User: The target is a DUF2283 domain-containing protein from Thermococcaceae, possibly just one domain of it: MERSVRGIQPIDYDPVGDSLFVSVPNRKYEYSIMVGDDLILDFGRIPPGEKQTIVGFELLNASEKFGIDRHLLKNIRRLHAEITIDEKTVKLKLSLVISHRRKERERSKVLEVANLGVPPMVSSINI

The starting binder is a nanobody: DVQLVESGGGLVQPGGSLRLSCAASESLLNIFRLAWYRQGPGEQRELVAVIYVNGKTGYADSVKGRFTISRDNAKNMVYLLMSNLRPEDTAVYYCNRRYLDPWGQGTQVTVSS

Computed backbone of the complex, before any changes:
Amino acid sequence: MERSVRGIQPIDYDPVGDSLFVSVPNRKYEYSIMVGDDLILDFGRIPPGEKQTIVGFELLNASEKFGIDRHLLKNIRRLHAEITIDEKTVKLKLSLVISHRRKERERSKVLEVANLGVPPMVSSINI
Amino acid sequence: DVQLVESGGGLVQPGGSLRLSCAASESLLNIFRLAWYRQGPGEQRELVAVIYVNGKTGYADSVKGRFTISRDNAKNMVYLLMSNLRPEDTAVYYCNRRYLDPWGQGTQVTVSS
């Protein structure tokens, strides 16, 4: 695996799978964990930091969760995610800024699922 | 790096069936998303079907009801079963993860009319 091969778009919505993929730029990916039915968390490191942290995620059924059409999810301009993992729950607070016809709209969603073994941590992602 | 090798393409009559295979070089339990794409003559590559580690699937509207994506974790294989094939399904088919691999050579499917 090459260090620079990860020319990954930081926000990538897939309308066929209805999935929202988010990746921290310049991340060093290590592994993923599926949480509940609809959330995949990516773990790794963000240089120059050496501490393992959440470096991305993939949210399934995104259009249903936000209650908006798939074509609008193609136009996400900014994203803020707060991920809080304690011993009992994984909580994702996700805010999107979507551009449509030169207007910006904000949408937010909180997802909570049982934690079945992910170590506690708090992380935020701003793109 | 994970190597993904496509196979199973060929020449088939309209209305026929074909099963494509995607062999992974490591355990599919570590491959959380895998998808089939296709590129027809003079066209851009398009996503056709996706499968996730938990069994969820998605399909492009053009293939819904005719194509089925599946995975066999014991064999490290992902399949695309294509039924009721049409000439417009003619393309090179590729399997890939979202962002981790270069595109392979693919496998050619030709539906002669």

Where does it sit?

Reply: On strands bearing the target's acidic D12, D14, D42 and E58 and hydrophobic F21, M34 and I40, plus neighbouring loops. Numbering is sequential along each chain, not an antibody scheme. All structures and binding changes here are computed, and none is confirmed by measurement.

User: The first round mutates the binder with F32I/Y52R/R98Y. F32 packs against target S32, I33, M34 and I40. Y52 hydrogen-bonds to target S19 and E58, and R98 salt-bridges to target D12, D14 and E58. Would this be a stronger or weaker candidate?

Reply: Weaker, the predictions suggest. The binder shifts, and although R52 pairs with target E58, I32 loses target I33 and M34, and Y98 keeps only its packing on target F21. Removing a positive charge from an acidic patch may hurt, but the mutations are not separated.

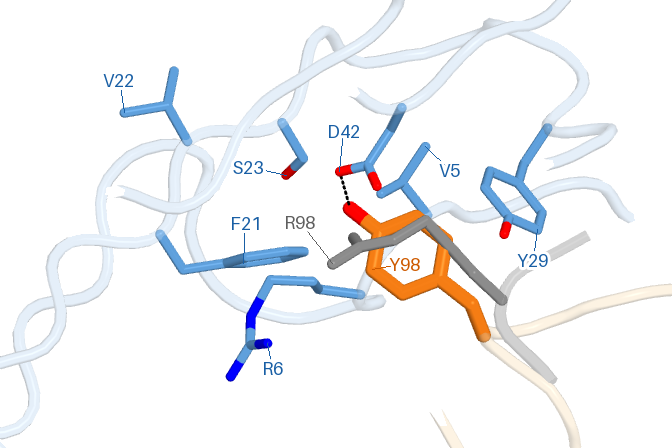
R98Y with the old binder overlaid on the new pose: old side chain gray, new one orange, and target residues including F21, S23 and D42 blue. Here and below, any dashes link polar atoms that lie close in one sampled model; the text follows the consensus of the predictions, so the two can differ.

User: Binder Y99, in CDR3, rests on target I8. Does Y99D leave affinity intact?

Reply: Predicted affinity actually increases, making this the running best. D99 has no steady contact, but the pose shifts and binder L100 takes over at target I8. The gain may come from that rearrangement.

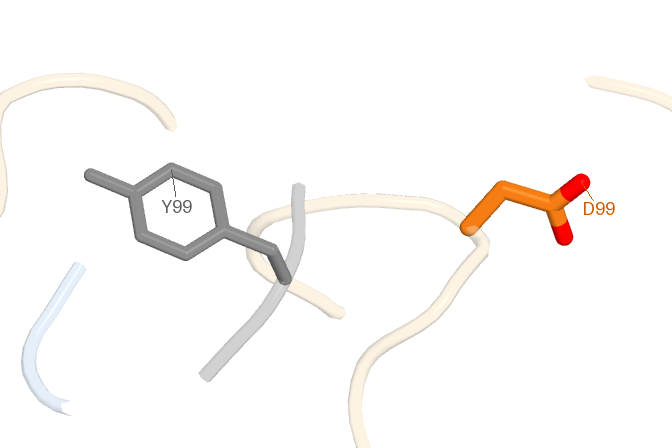
Y99D with the old binder overlaid on the new pose, and no target residue near enough to draw.

User: Binder R33, in CDR1, salt-bridges to target D14, and L100 now lies against target I8. Is R33N/L100W favourable or unfavourable?

Reply: Strongly unfavourable in the model, which finds no reliable pose. Asparagine cannot supply the charge and tryptophan may be too bulky, so either could be responsible.

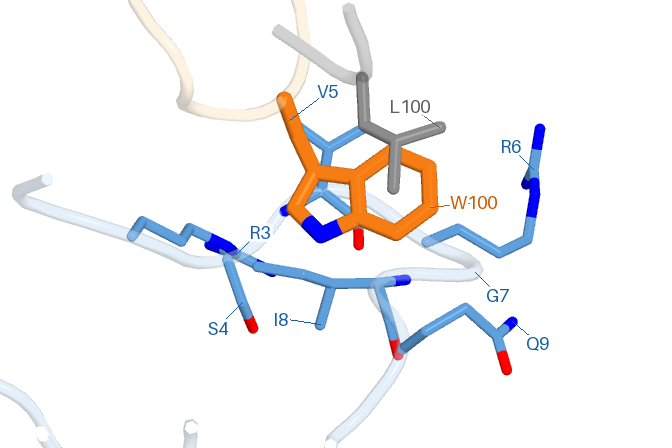
L100W, overlaid on the earlier pose, beside target residues R3 to Q9.

User: Binder D101, in CDR3, packs against target V5. Is D101P stronger or weaker?

Reply: Neither; it is predicted to be about equivalent, so the running best stands. Proline just grazes target R6, suggesting that the aspartate contributes little here.

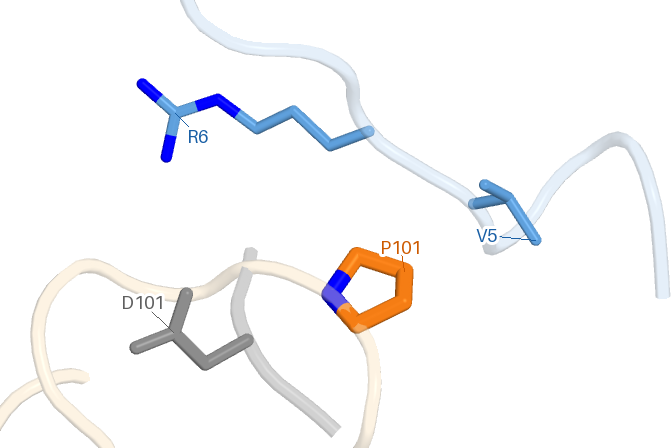
D101P with target V5 and R6.

User: Binder Y59, in CDR2, only brushes target V16. Does affinity survive Y59R?

Reply: No, predicted affinity drops. Arginine brushes the same residue, so the contacts do not explain the loss.

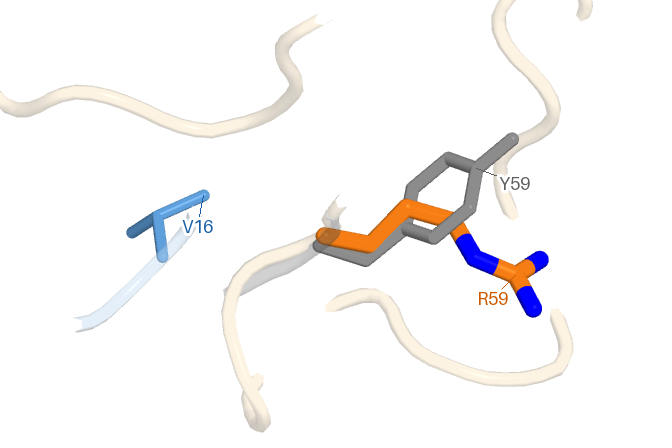
Y59R with target V16.

User: Binder R98 packs on target F21 and pairs with E58, D101 meets target V5, and P102 has no steady partner. Is R98K/D101I/P102M favourable?

Reply: Unfavourable, as modelled. K98 salt-bridges to target D14 and E58 but leaves F21, while I101 and M102 skim target S4 and V5. The pose moves, and binder V50 loses target V16. Keeping the positive charge is apparently not enough in this combination.

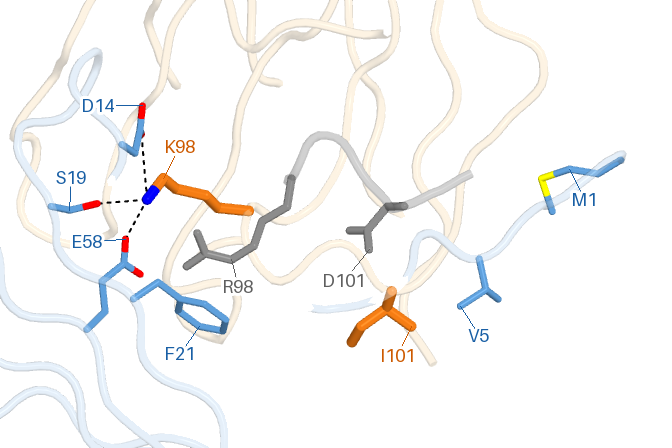
R98K and D101I with target V5, D14, S19, F21 and E58.

User: Binder L100 packs against target I8. Would L100E make a stronger or weaker candidate?

Reply: Stronger, by prediction, and it becomes the running best. Glutamate still packs on target I8, presumably through its methylene groups. Its charge may suit a loop carrying target R6, though no new salt bridge appears to confirm that.

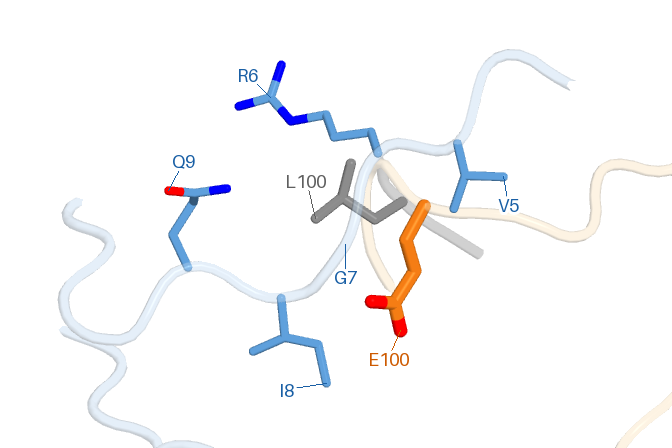
L100E with target residues V5 to Q9.

User: Binder R33 pairs with target D14 and E58, while G58 and Y59 lightly touch target V16, and G58 also G17. Does R33S/G58A/Y59I preserve affinity?

Reply: No, predicted affinity falls sharply, and no trustworthy pose emerges. Losing the arginine's salt bridges is a plausible cause, although the CDR2 mutations could contribute.

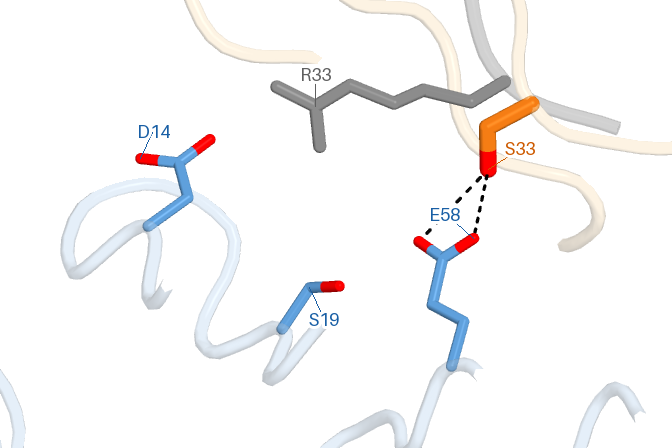
R33S with target D14, S19 and E58.

User: Binder V53, in CDR2, grazes target M34. Is V53L favourable or unfavourable?

Reply: Markedly unfavourable in the prediction. Despite being longer, leucine makes no steady target contact in this setting. So small a contact change hardly explains so large a loss.

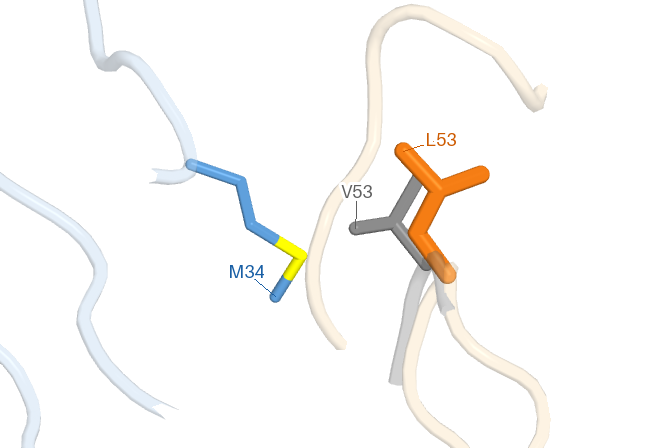
V53L with target M34.

User: Binder N54 packs on target M34 and hydrogen-bonds to the backbone of D37, and Y59 brushes target V16. Is N54R/Y59D stronger or weaker?

Reply: Much weaker, the model says. R54 stays against target M34 but loses the hydrogen bond, and D59 still skims V16. The missing bond may matter, but position 59 has already proved sensitive.

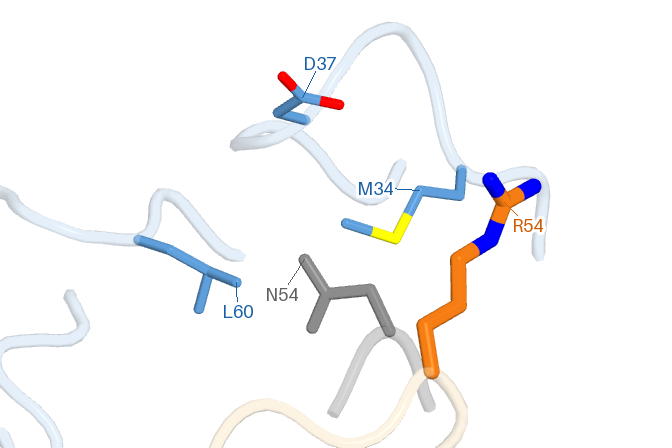
N54R with target M34, D37 and L60.

User: Binder V50, in CDR2, packs against target V16. Does V50T leave affinity intact?

Reply: No, computed affinity drops steeply. Threonine only grazes target G17. Binder L47 gains contact with target D14, but F32 loses target I33 and M34. A hydroxyl in place of a methyl probably spoils a hydrophobic contact and unsettles packing farther away.

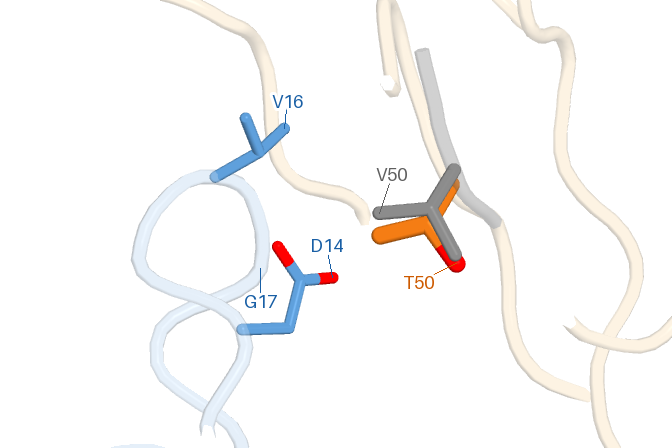
V50T with target D14, V16 and G17.

User: Back to binder N54, which meets target M34 and the D37 backbone. Is N54T favourable?

Reply: It is predicted to be strongly unfavourable. Threonine keeps the packing on target M34 but loses the hydrogen bond. With this mutation isolated, the likely lesson is that asparagine's amide has the right reach and geometry for target D37.

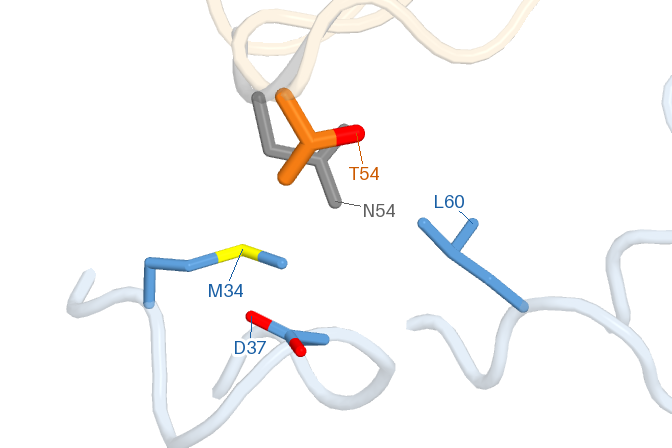
N54T with target M34, D37 and L60.

User: Binder N30 has no steady contact, F32 covers target S32, I33, M34 and I40, and V53 grazes target M34. Would N30Y/F32P/V53L be stronger or weaker?

Reply: Stronger in the model, and all three mutations enter the running best. Y30 packs on target Y31 and I33 and forms a backbone-to-backbone hydrogen bond with S32. P32 keeps the phenylalanine's partners, and L53 packs on target M34. In the shifted pose, binder R33 gains target F21, while V50 loses target V16 and R98 loses target E58.

CDR1 may now fit the strand edge better, but no single mutation can take the credit. Since V53L alone fares badly, its effect seems to depend on its surroundings.

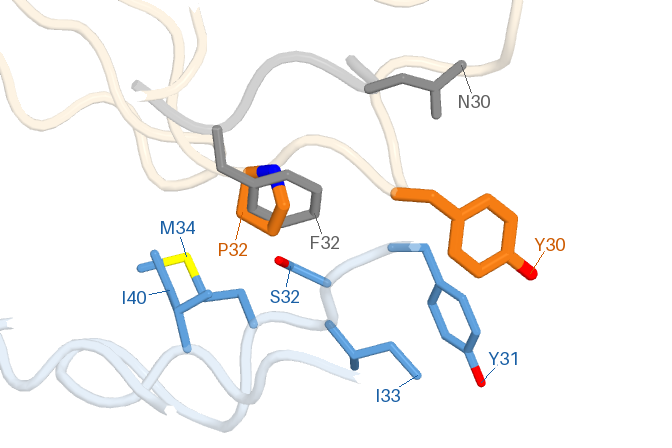
F32P and N30Y with target Y31, S32, I33, M34 and I40.

User: Binder R33 contacts target D14, E58 and F21. K56 hydrogen-bonds to target N61 and the G17 backbone, and R98 meets target F21 and S23. Does affinity hold with R33Q/K56Q/R98G?

Reply: No, it is predicted to plunge, with no dependable pose. Stripping this much positive charge from a binder facing acidic strands is the likely cause, though the individual shares are unknown.

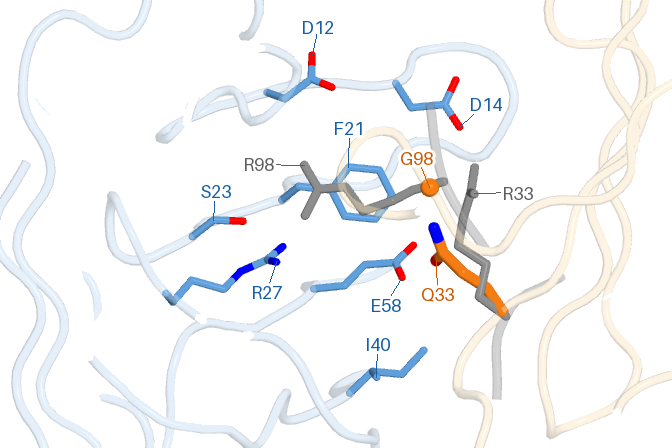
R33Q and R98G, overlaid on the earlier pose, with target D12, D14, F21, S23 and E58.

User: Binder R97, in CDR3, salt-bridges to target D42 and both packs on and hydrogen-bonds to Y29, close to the like-charged R27. P102 has no steady contact. Is R97M/P102E favourable or unfavourable?

Reply: Very unfavourable, as computed. Neither new residue holds on to the target. The pose shifts and binder R98 picks up target D42, but Y30 loses target Y31 and its backbone bond to S32. R97's contacts seem to outweigh any repulsion, although P102E may share the blame.

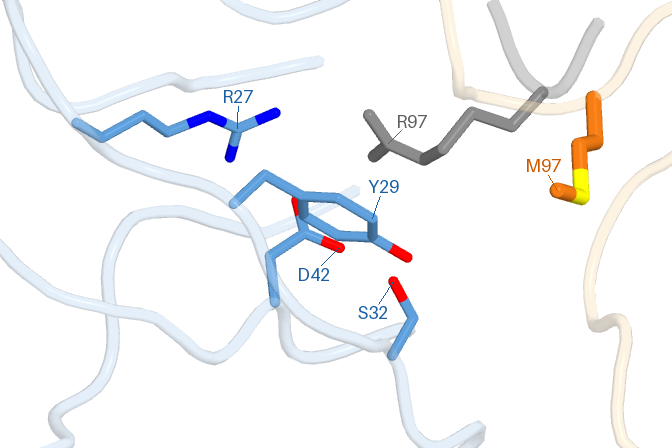
R97M with target R27, Y29, S32 and D42.

User: Binder I31 lightly touches target S32, and D101 grazes target R6. Is I31L/D101P a stronger or weaker candidate?

Reply: Stronger, according to the prediction, so it is the new running best. L31 skims target Y29 and S32, and P101 packs on target R6 and G7. Binder E100 gains packing on target I8 and N54 hydrogen-bonds to target D37, while L53 leaves target M34. Proline may help seat CDR3, but it was neutral alone earlier, so I31L or the changed background could be decisive.

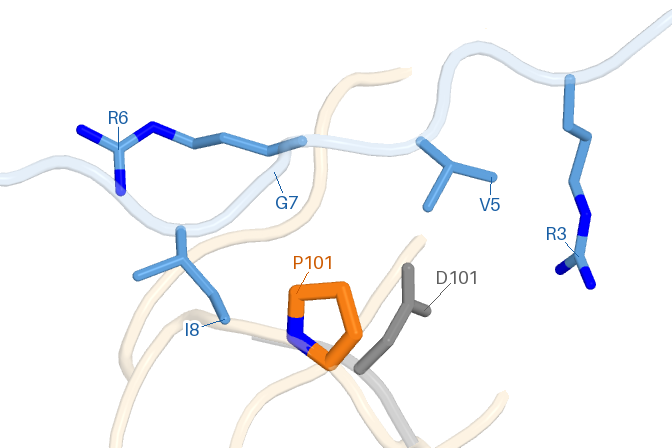
D101P with target R3, V5, R6, G7 and I8.

User: Binder R33 still meets target D14, E58 and F21, and N54 meets target M34 and D37. Does R33T/N54F leave affinity intact?

Reply: No, modelled affinity drops a long way. T33 hydrogen-bonds to target E58 but cannot form salt bridges, and F54 keeps M34 without bonding to D37. The pose shifts, and a new salt bridge from binder R98 to target D12 does not compensate. Both lost polar interactions probably count.

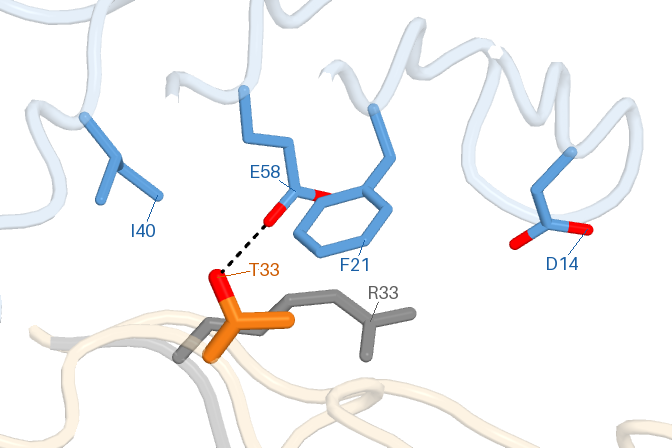
R33T with target D14, F21, I40 and E58.

User: Binder R33 pairs with target D14 and E58, R97 holds target Y29 and D42, and D99 now has a salt bridge and a backbone hydrogen bond to target R6. Is R33D/R97K/D99E favourable?

Reply: Strongly unfavourable in the prediction, with no credible pose. Aspartate at binder position 33 would face acidic residues, so repulsion is the leading suspect, though the two conservative mutations are not cleared.

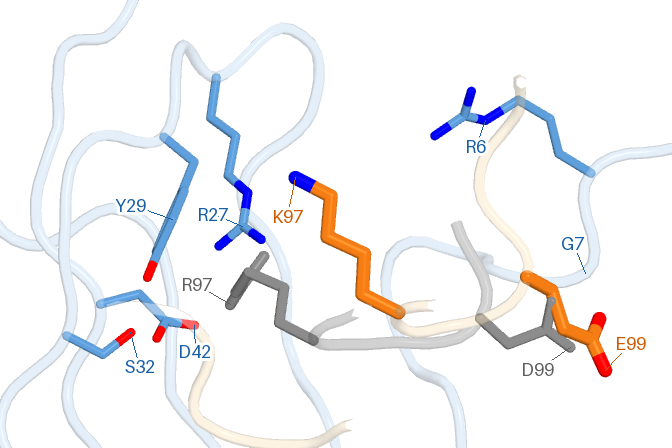
D99E and R97K with target R6, G7, R27, Y29 and D42.

User: Which design is best overall?

Reply: The one carrying N30Y/I31L/F32P/V53L/Y99D/L100E/D101P. It is predicted to bind far better than the start, with a confidently modelled interface: DVQLVESGGGLVQPGGSLRLSCAASESLLYLPRLAWYRQGPGEQRELVAVIYLNGKTGYADSVKGRFTISRDNAKNMVYLLMSNLRPEDTAVYYCNRRDEPPWGQGTQVTVSS

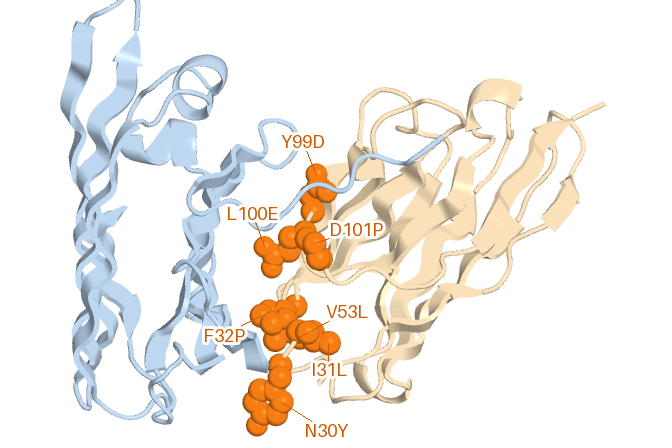
The whole final complex, with the target pale blue, the binder pale orange and side chains that differ from the start as orange spheres.

User: So what does this target want from a binder?

Reply: The predictions favour arginines over the acidic strands: binder R33 against target D14, E58 and F21, R97 against target Y29 and D42, and R98 against target F21, S23 and D42. Every variant replacing one of them fares worse, though always with other mutations present.

Next along CDR3, they favour acidic residues and a proline. Binder D99 pairs with target R6, E100 packs on target I8 and pairs with R27, and P101 rests on target R6 and G7.

In CDR1, the favoured arrangement has binder Y30 along target Y31 to I33 and a compact P32 against target I33, M34 and I40. In CDR2, binder Y52 hydrogen-bonds to target S19 and E58, N54's amide reaches target D37, and K56 bonds to target N61. The framework's hydrophobic L47 covers target V16.

The predictions argue against neutralising or reversing the binder's charge at 33, replacing N54, putting polar threonine at 50 or a charge at 59, and adopting V53L on its own.